Researcher: The target is a flavin reductase like domain-containing protein from Eubacteriales: MDFQDKRYDVFRMFNDRWALVTAGDIEHYNTMTIGWGSLGTIWGPPHNGRSIVTVYVSPDRYTHEFLEKNDYFTVSFFPEEYRRDLALLGSRSGRNGDKVAETALTPLAVAHGVDFAQAELTFVCRKLYSHQFEAEKVPEEVHDWIYTRVSPHTMFIGEIVDVIER

The starting design is an 88-residue minibinder: SSGENLRDLARDIRDVFRSYGLDDIADELEDKIANMTPEDLVDFLVEQGVTKDPELLSKVLNVFMQYAVLKGDEDIYNALVELEEAAQ

Where do they meet?

Modeller: The structures are computed, and every effect on binding is an estimate that no experiment has tested. The binder's helix 4 lies against target Trp18, Thr33, Trp36, Ala87, Gly90 and Trp145. Helix 5 covers target Ala87, Leu88 and Ser91 and forms salt bridges with Arg84 and Arg92, while acidic residues in helix 1 pair with target Arg149.

Researcher: What do V81A and E84R do in helix 5?

Modeller: Predicted binding is weaker, so the starting design remains the baseline. Binder Glu84 pairs with target Arg84, which binder Val81 only grazes. The variant cannot be placed reliably on the target. Repulsion between arginines is a plausible cause, though the substitutions are not separated.

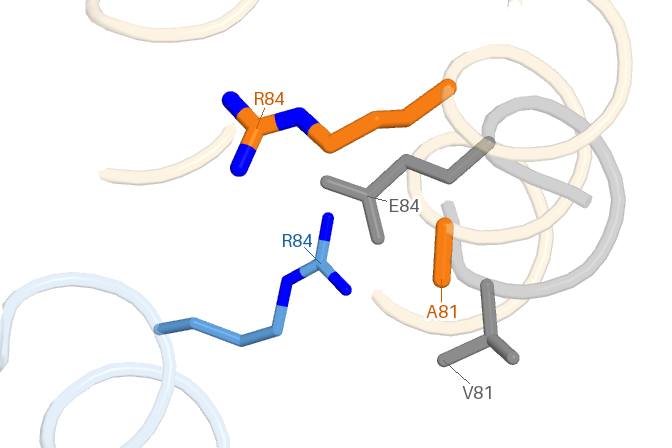
E84R and V81A near target Arg84, with old side chains gray, new ones orange and target residues blue. Each close-up shows one of several predicted models, with close polar atoms joined by dashes; the text goes by what most predictions agree on, which may be fewer bonds.

Researcher: And Y77F, in the same helix?

Modeller: It is a far better predicted binder and becomes the baseline. Either ring rests on target Ala87, Leu88, Ser91 and Arg92, so the contacts alone do not explain the gain. Phenylalanine lacks tyrosine's hydroxyl, which may be costly to bury against this partly nonpolar patch.

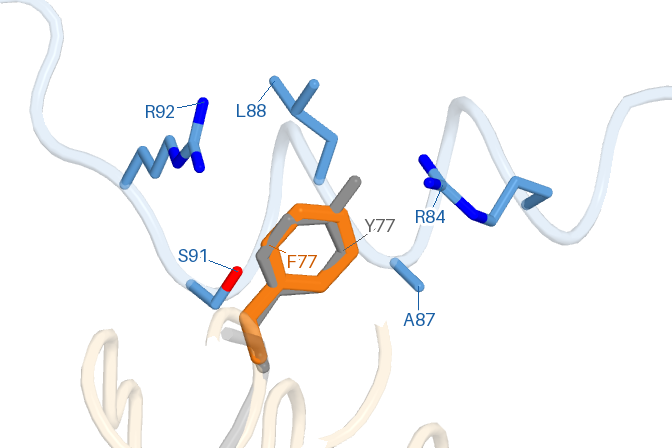
Y77F beside target Arg84, Ala87, Leu88, Ser91 and Arg92.

Researcher: How about E4R with N78D?

Modeller: The model makes this variant far less likely to bind, and it is dropped. Binder Arg4 gains hydrogen bonds to target Thr148 and the Asp144 backbone, but replaces a salt bridge to target Arg149 with contact between like charges. Binder position 78 trades its hydrogen bond to target Arg92 for a salt bridge. The charge reversal seems the likelier problem.

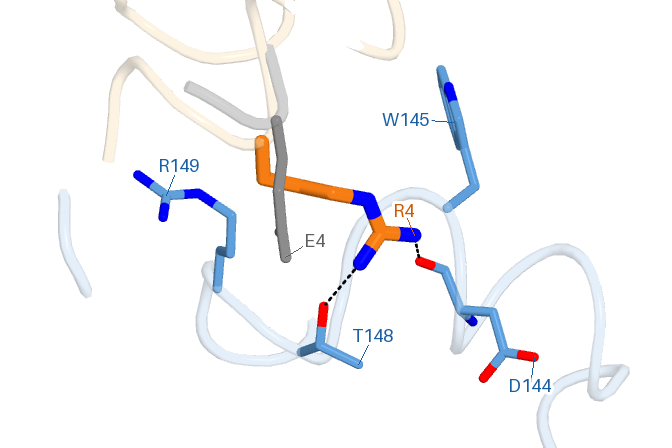
E4R with target Asp144, Trp145, Thr148 and Arg149.

Researcher: What happens with F77V?

Modeller: Predicted binding is far weaker, so binder Phe77 stays. Its ring spans the target from Ala87 to Arg92, whereas the valine variant has no dependable placement. A short, branched side chain probably cannot cover that surface, hydrophobic though it is.

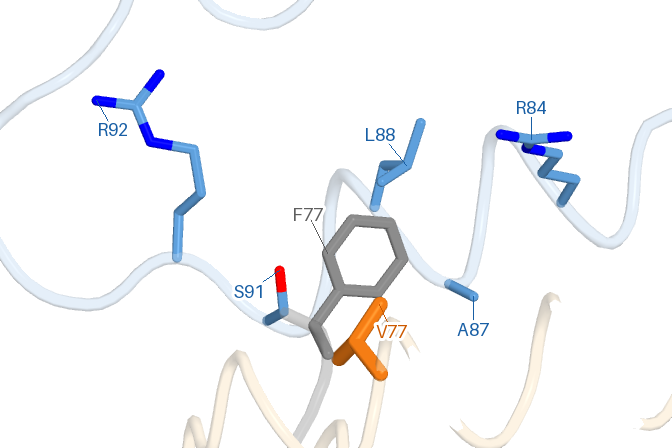
F77V near target Arg84, Ala87, Leu88, Ser91 and Arg92.

Researcher: And D8P in helix 1 with N62D in helix 4?

Modeller: Predicted binding is stronger, and both enter the baseline. Binder Asp62 forms a salt bridge with target Arg83 where asparagine makes a hydrogen bond. Binder Pro8 only brushes target Trp145, and positions 4 and 8 lose their bridges to target Arg149. Since proline also tends to disturb helices, the new charge pair may outweigh a cost.

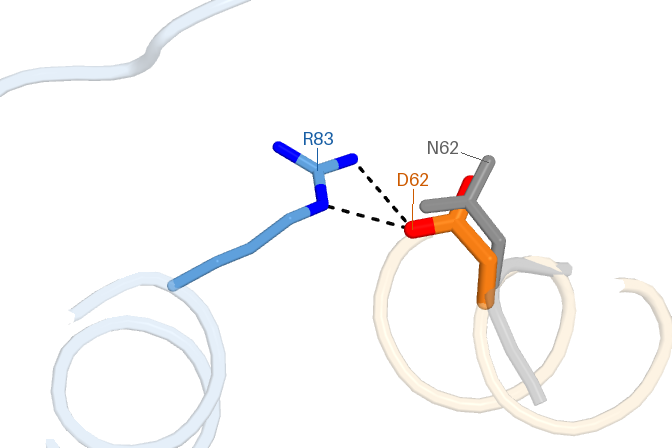
N62D beside target Arg83.

Researcher: What about E4R on this baseline, with K52D?

Modeller: Predicted binding is about the same, and neither is kept. Neither binder position holds a steady target contact before or after, although binder Leu70 loses target Ile146. With its salt bridge already absent, position 4 presumably has little to lose.

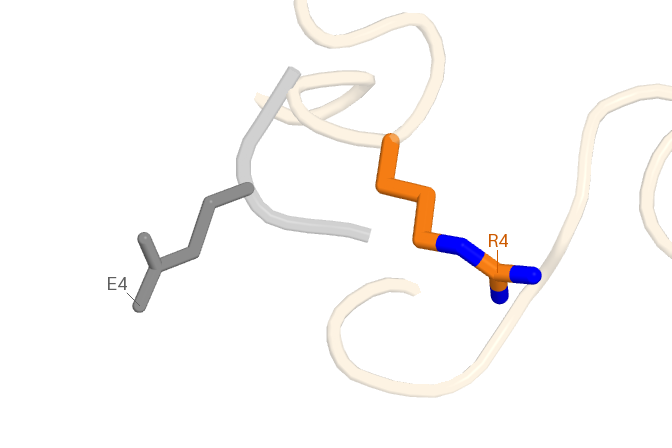
E4R, with the old binder laid onto the new pose and no target residue close enough to draw.

Researcher: And N78D paired with D43A?

Modeller: This is a comparable predicted binder, so the baseline stands. Binder position 43, in helix 3, has no lasting target contact either way. Binder Asp78 bridges to target Arg92 while binder Glu74 loses its own bridge there, suggesting that one acid simply takes over from the other.

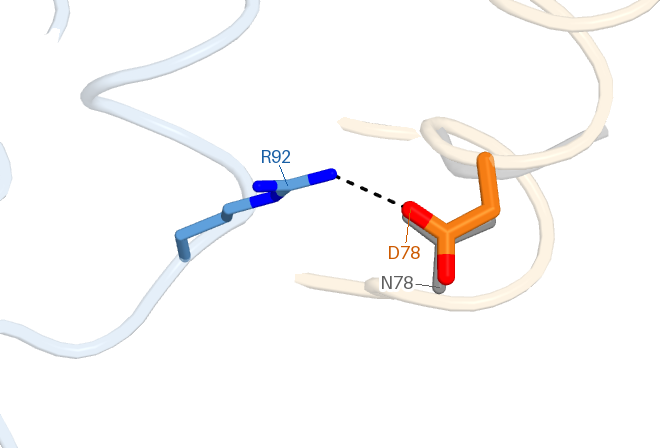
N78D beside target Arg92.

Researcher: What does E74A do alone?

Modeller: The prediction hardly moves, and binder Glu74 is retained. Alanine gives up the packing and salt bridge with target Arg92 but preserves the backbone hydrogen bond to target Ser91. That bridge appears dispensable here.

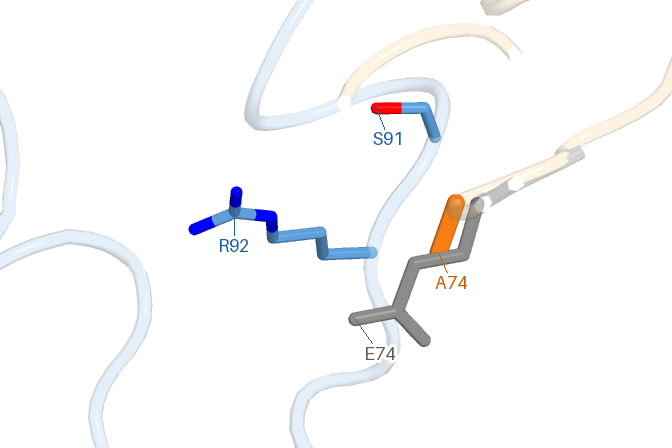
E74A with target Ser91 and Arg92.

Researcher: How do N5A and I76T fare?

Modeller: They give a poorer predicted binder and are set aside. Binder Asn5 lies against target Arg149, which alanine scarcely reaches. Position 76 has no consistent target contact with either residue, but threonine may support the binder's helix 5 less well. Either could be responsible.

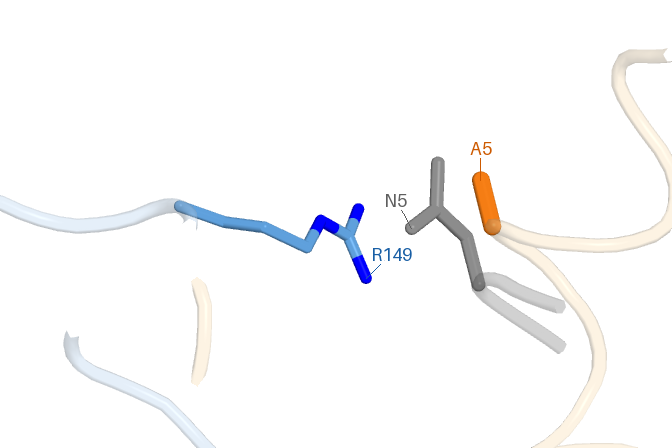
N5A near target Arg149.

Researcher: What about P8D with L70F?

Modeller: The variant is more likely to bind, by the model, and becomes the baseline. Binder Asp8 recovers its bridge to target Arg149. In helix 4, Leu70 touches target Trp36, Trp145 and Ile146, while Phe70 meets target Trp18, Gly35 and Trp36. Restored charge pairing and aromatic packing could both contribute.

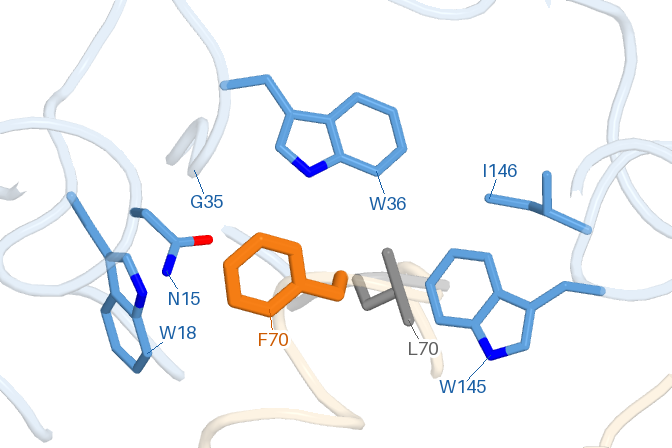
L70F among target Asn15, Trp18, Gly35, Trp36, Trp145 and Ile146.

Researcher: And K71F, next door?

Modeller: Predicted binding is stronger, and the substitution is carried forward. Binder Lys71 touches target Trp145 and hydrogen-bonds to its backbone, but puts positive charge near target Arg149. Phenylalanine lies against both, and binder Phe70 shifts from target Trp18 and Gly35 to Trp145 and Ile146. Less repulsion and better packing probably repay the lost hydrogen bond.

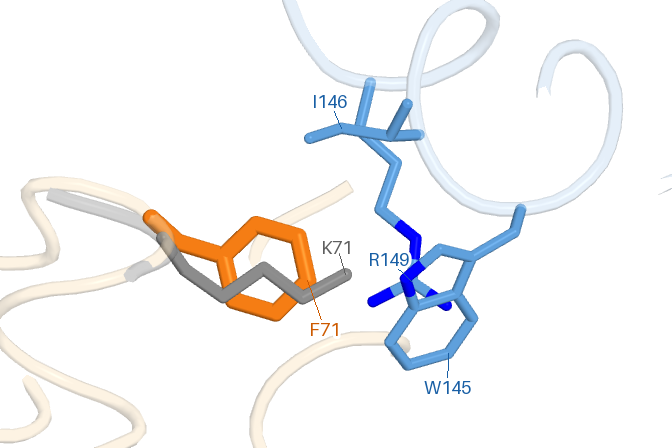
K71F with target Trp145, Ile146 and Arg149.

Researcher: What comes of V69I with L80Y?

Modeller: The pair weakens predicted binding and is dropped. Binder Ile69 keeps valine's contacts with target Trp18, Thr33 and Ala87 and adds Gly90. Binder Tyr80 rests on target Arg84 as leucine does, but binder Met65 and Phe77 lose that arginine. The added bulk may crowd the interface.

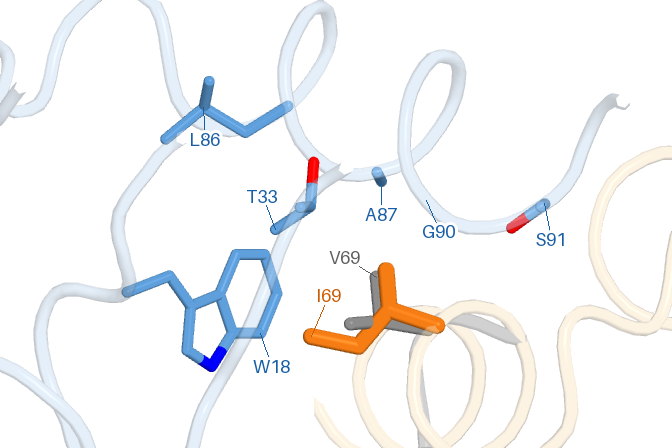
V69I among target Trp18, Thr33, Leu86, Ala87, Gly90 and Ser91.

Researcher: And E84I by itself?

Modeller: It is a far poorer predicted binder, so binder Glu84 stays. Isoleucine touches target Arg84 but cannot form the salt bridge, and binder Asp8 and Phe71 lose target Trp145. Together with the E84R variant, this suggests the position needs negative charge.

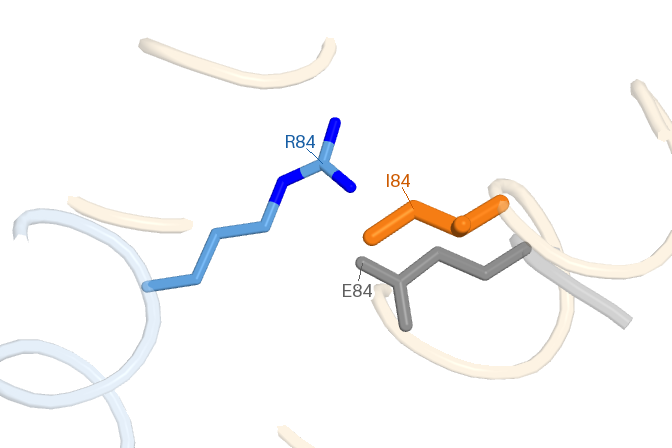
E84I beside target Arg84.

Researcher: How about D8F and N78W?

Modeller: Binding is less likely, by the model, and neither is adopted. Binder Phe8 still touches target Trp145 but forfeits the bridge to Arg149. Binder Trp78 loses the hydrogen bond to target Arg92 and finds no steady replacement. Either lost polar interaction could matter.

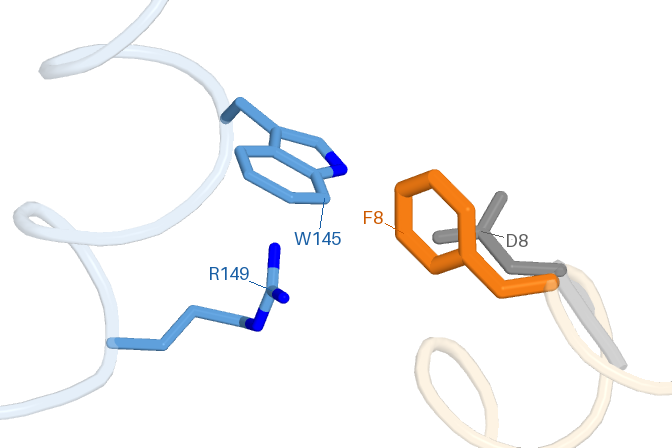
D8F with target Trp145 and Arg149.

Researcher: What do E74Y and F77E do together?

Modeller: They make predicted binding far weaker, leaving the baseline unchanged. Binder Tyr74 touches target Arg92 without the old bridge. Binder Glu77 pairs with target Arg84 and Arg92 but abandons Ala87 and Leu88. Since E74A is tolerated, losing the ring at 77 is the likelier cause, despite the new salt bridges.

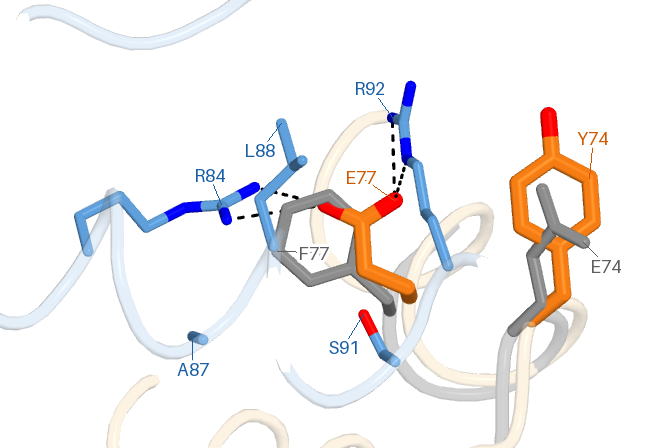
F77E and E74Y with target Arg84, Ala87, Leu88, Ser91 and Arg92.

Researcher: And N5W with G72A?

Modeller: This variant is a poorer predicted binder and is not kept. Binder Trp5 replaces a hydrogen bond to target Arg149 with packing. In the binder's loop, Gly72 skims target Arg61, Gly90 and Ser91, whereas alanine presses on Arg61. The two effects cannot be separated here.

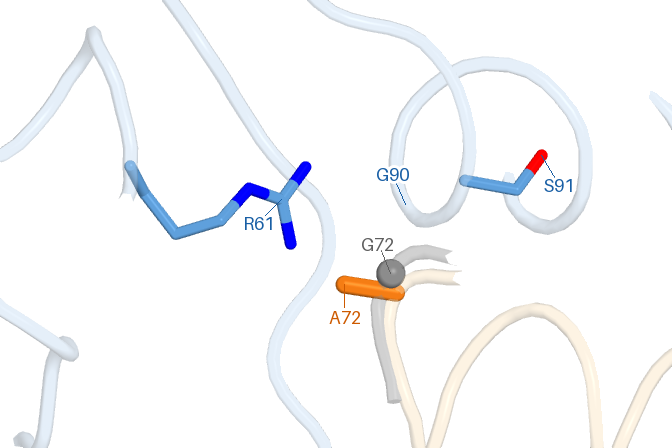
G72A near target Arg61, Gly90 and Ser91.

Researcher: What if G72A comes with E84D instead?

Modeller: Predicted binding is again weaker, and the baseline holds. Binder Ala72 meets target Arg61 as before, while the shorter Asp84 preserves the binder's bridge to target Arg84. Suspicion falls on the shared alanine, perhaps because the loop needs glycine's flexibility, but no variant isolates it.

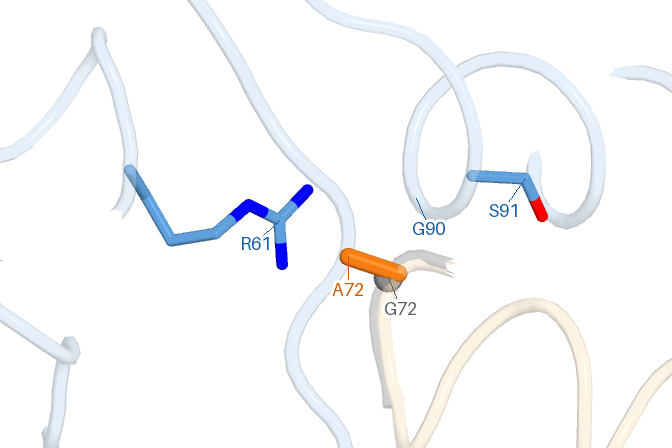
G72A with target Arg61, Gly90 and Ser91.

Researcher: And L80M in helix 5?

Modeller: It is about as likely to bind, by the model, and binder Leu80 remains. Both side chains lie against target Arg84, although binder Phe77 loses that contact in the variant. A similarly sized nonpolar residue seems acceptable.

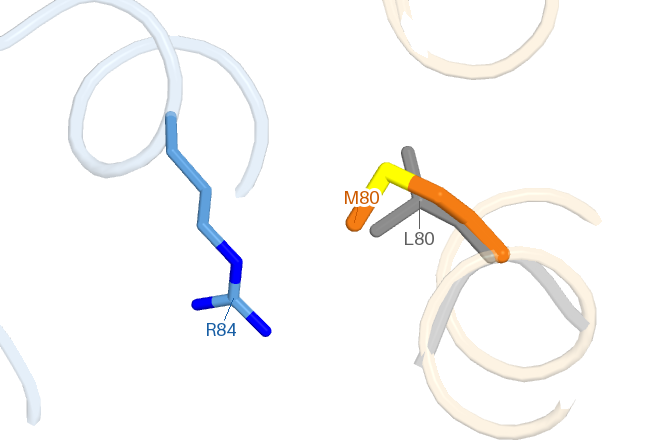
L80M beside target Arg84.

Researcher: Which design ranks highest overall?

Modeller: The one carrying N62D, L70F, K71F and Y77F, a far better predicted binder than the start, with a confidently modelled interface: SSGENLRDLARDIRDVFRSYGLDDIADELEDKIANMTPEDLVDFLVEQGVTKDPELLSKVLDVFMQYAVFFGDEDIFNALVELEEAAQ

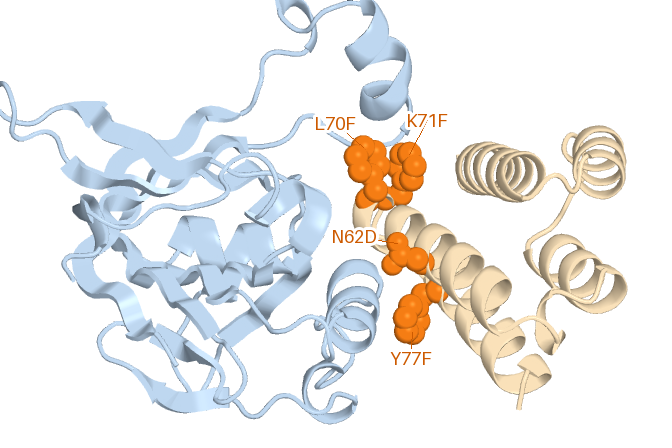
The whole final complex, with the target pale blue, the binder pale orange and side chains that differ from the start as orange spheres.

Researcher: What does this target want from a binder?

Modeller: The predictions favor a nonpolar center bordered by acids facing the target's arginines. The clearest support is for phenylalanine at binder position 77, over target Ala87 and Leu88, and at 71, against target Trp145 and Arg149. Binder Met65, Val69, Phe70 and Leu80 complete the packing, though the benefit of Phe70 is not isolated.

Around the edge, they favor binder Glu84 against target Arg84 and, on evidence from paired substitutions, binder Asp62 against target Arg83 and binder Glu4, Asn5 and Asp8 around target Arg149. Near target Arg92, binder Glu74 appears more replaceable.

They argue against positive charge facing those arginines, a nonpolar residue at binder position 84, and a small, charged or hydroxyl-bearing side chain at 77. More tentatively, they disfavor extra bulk at binder positions 69 and 80 and replacing the loop glycine at 72.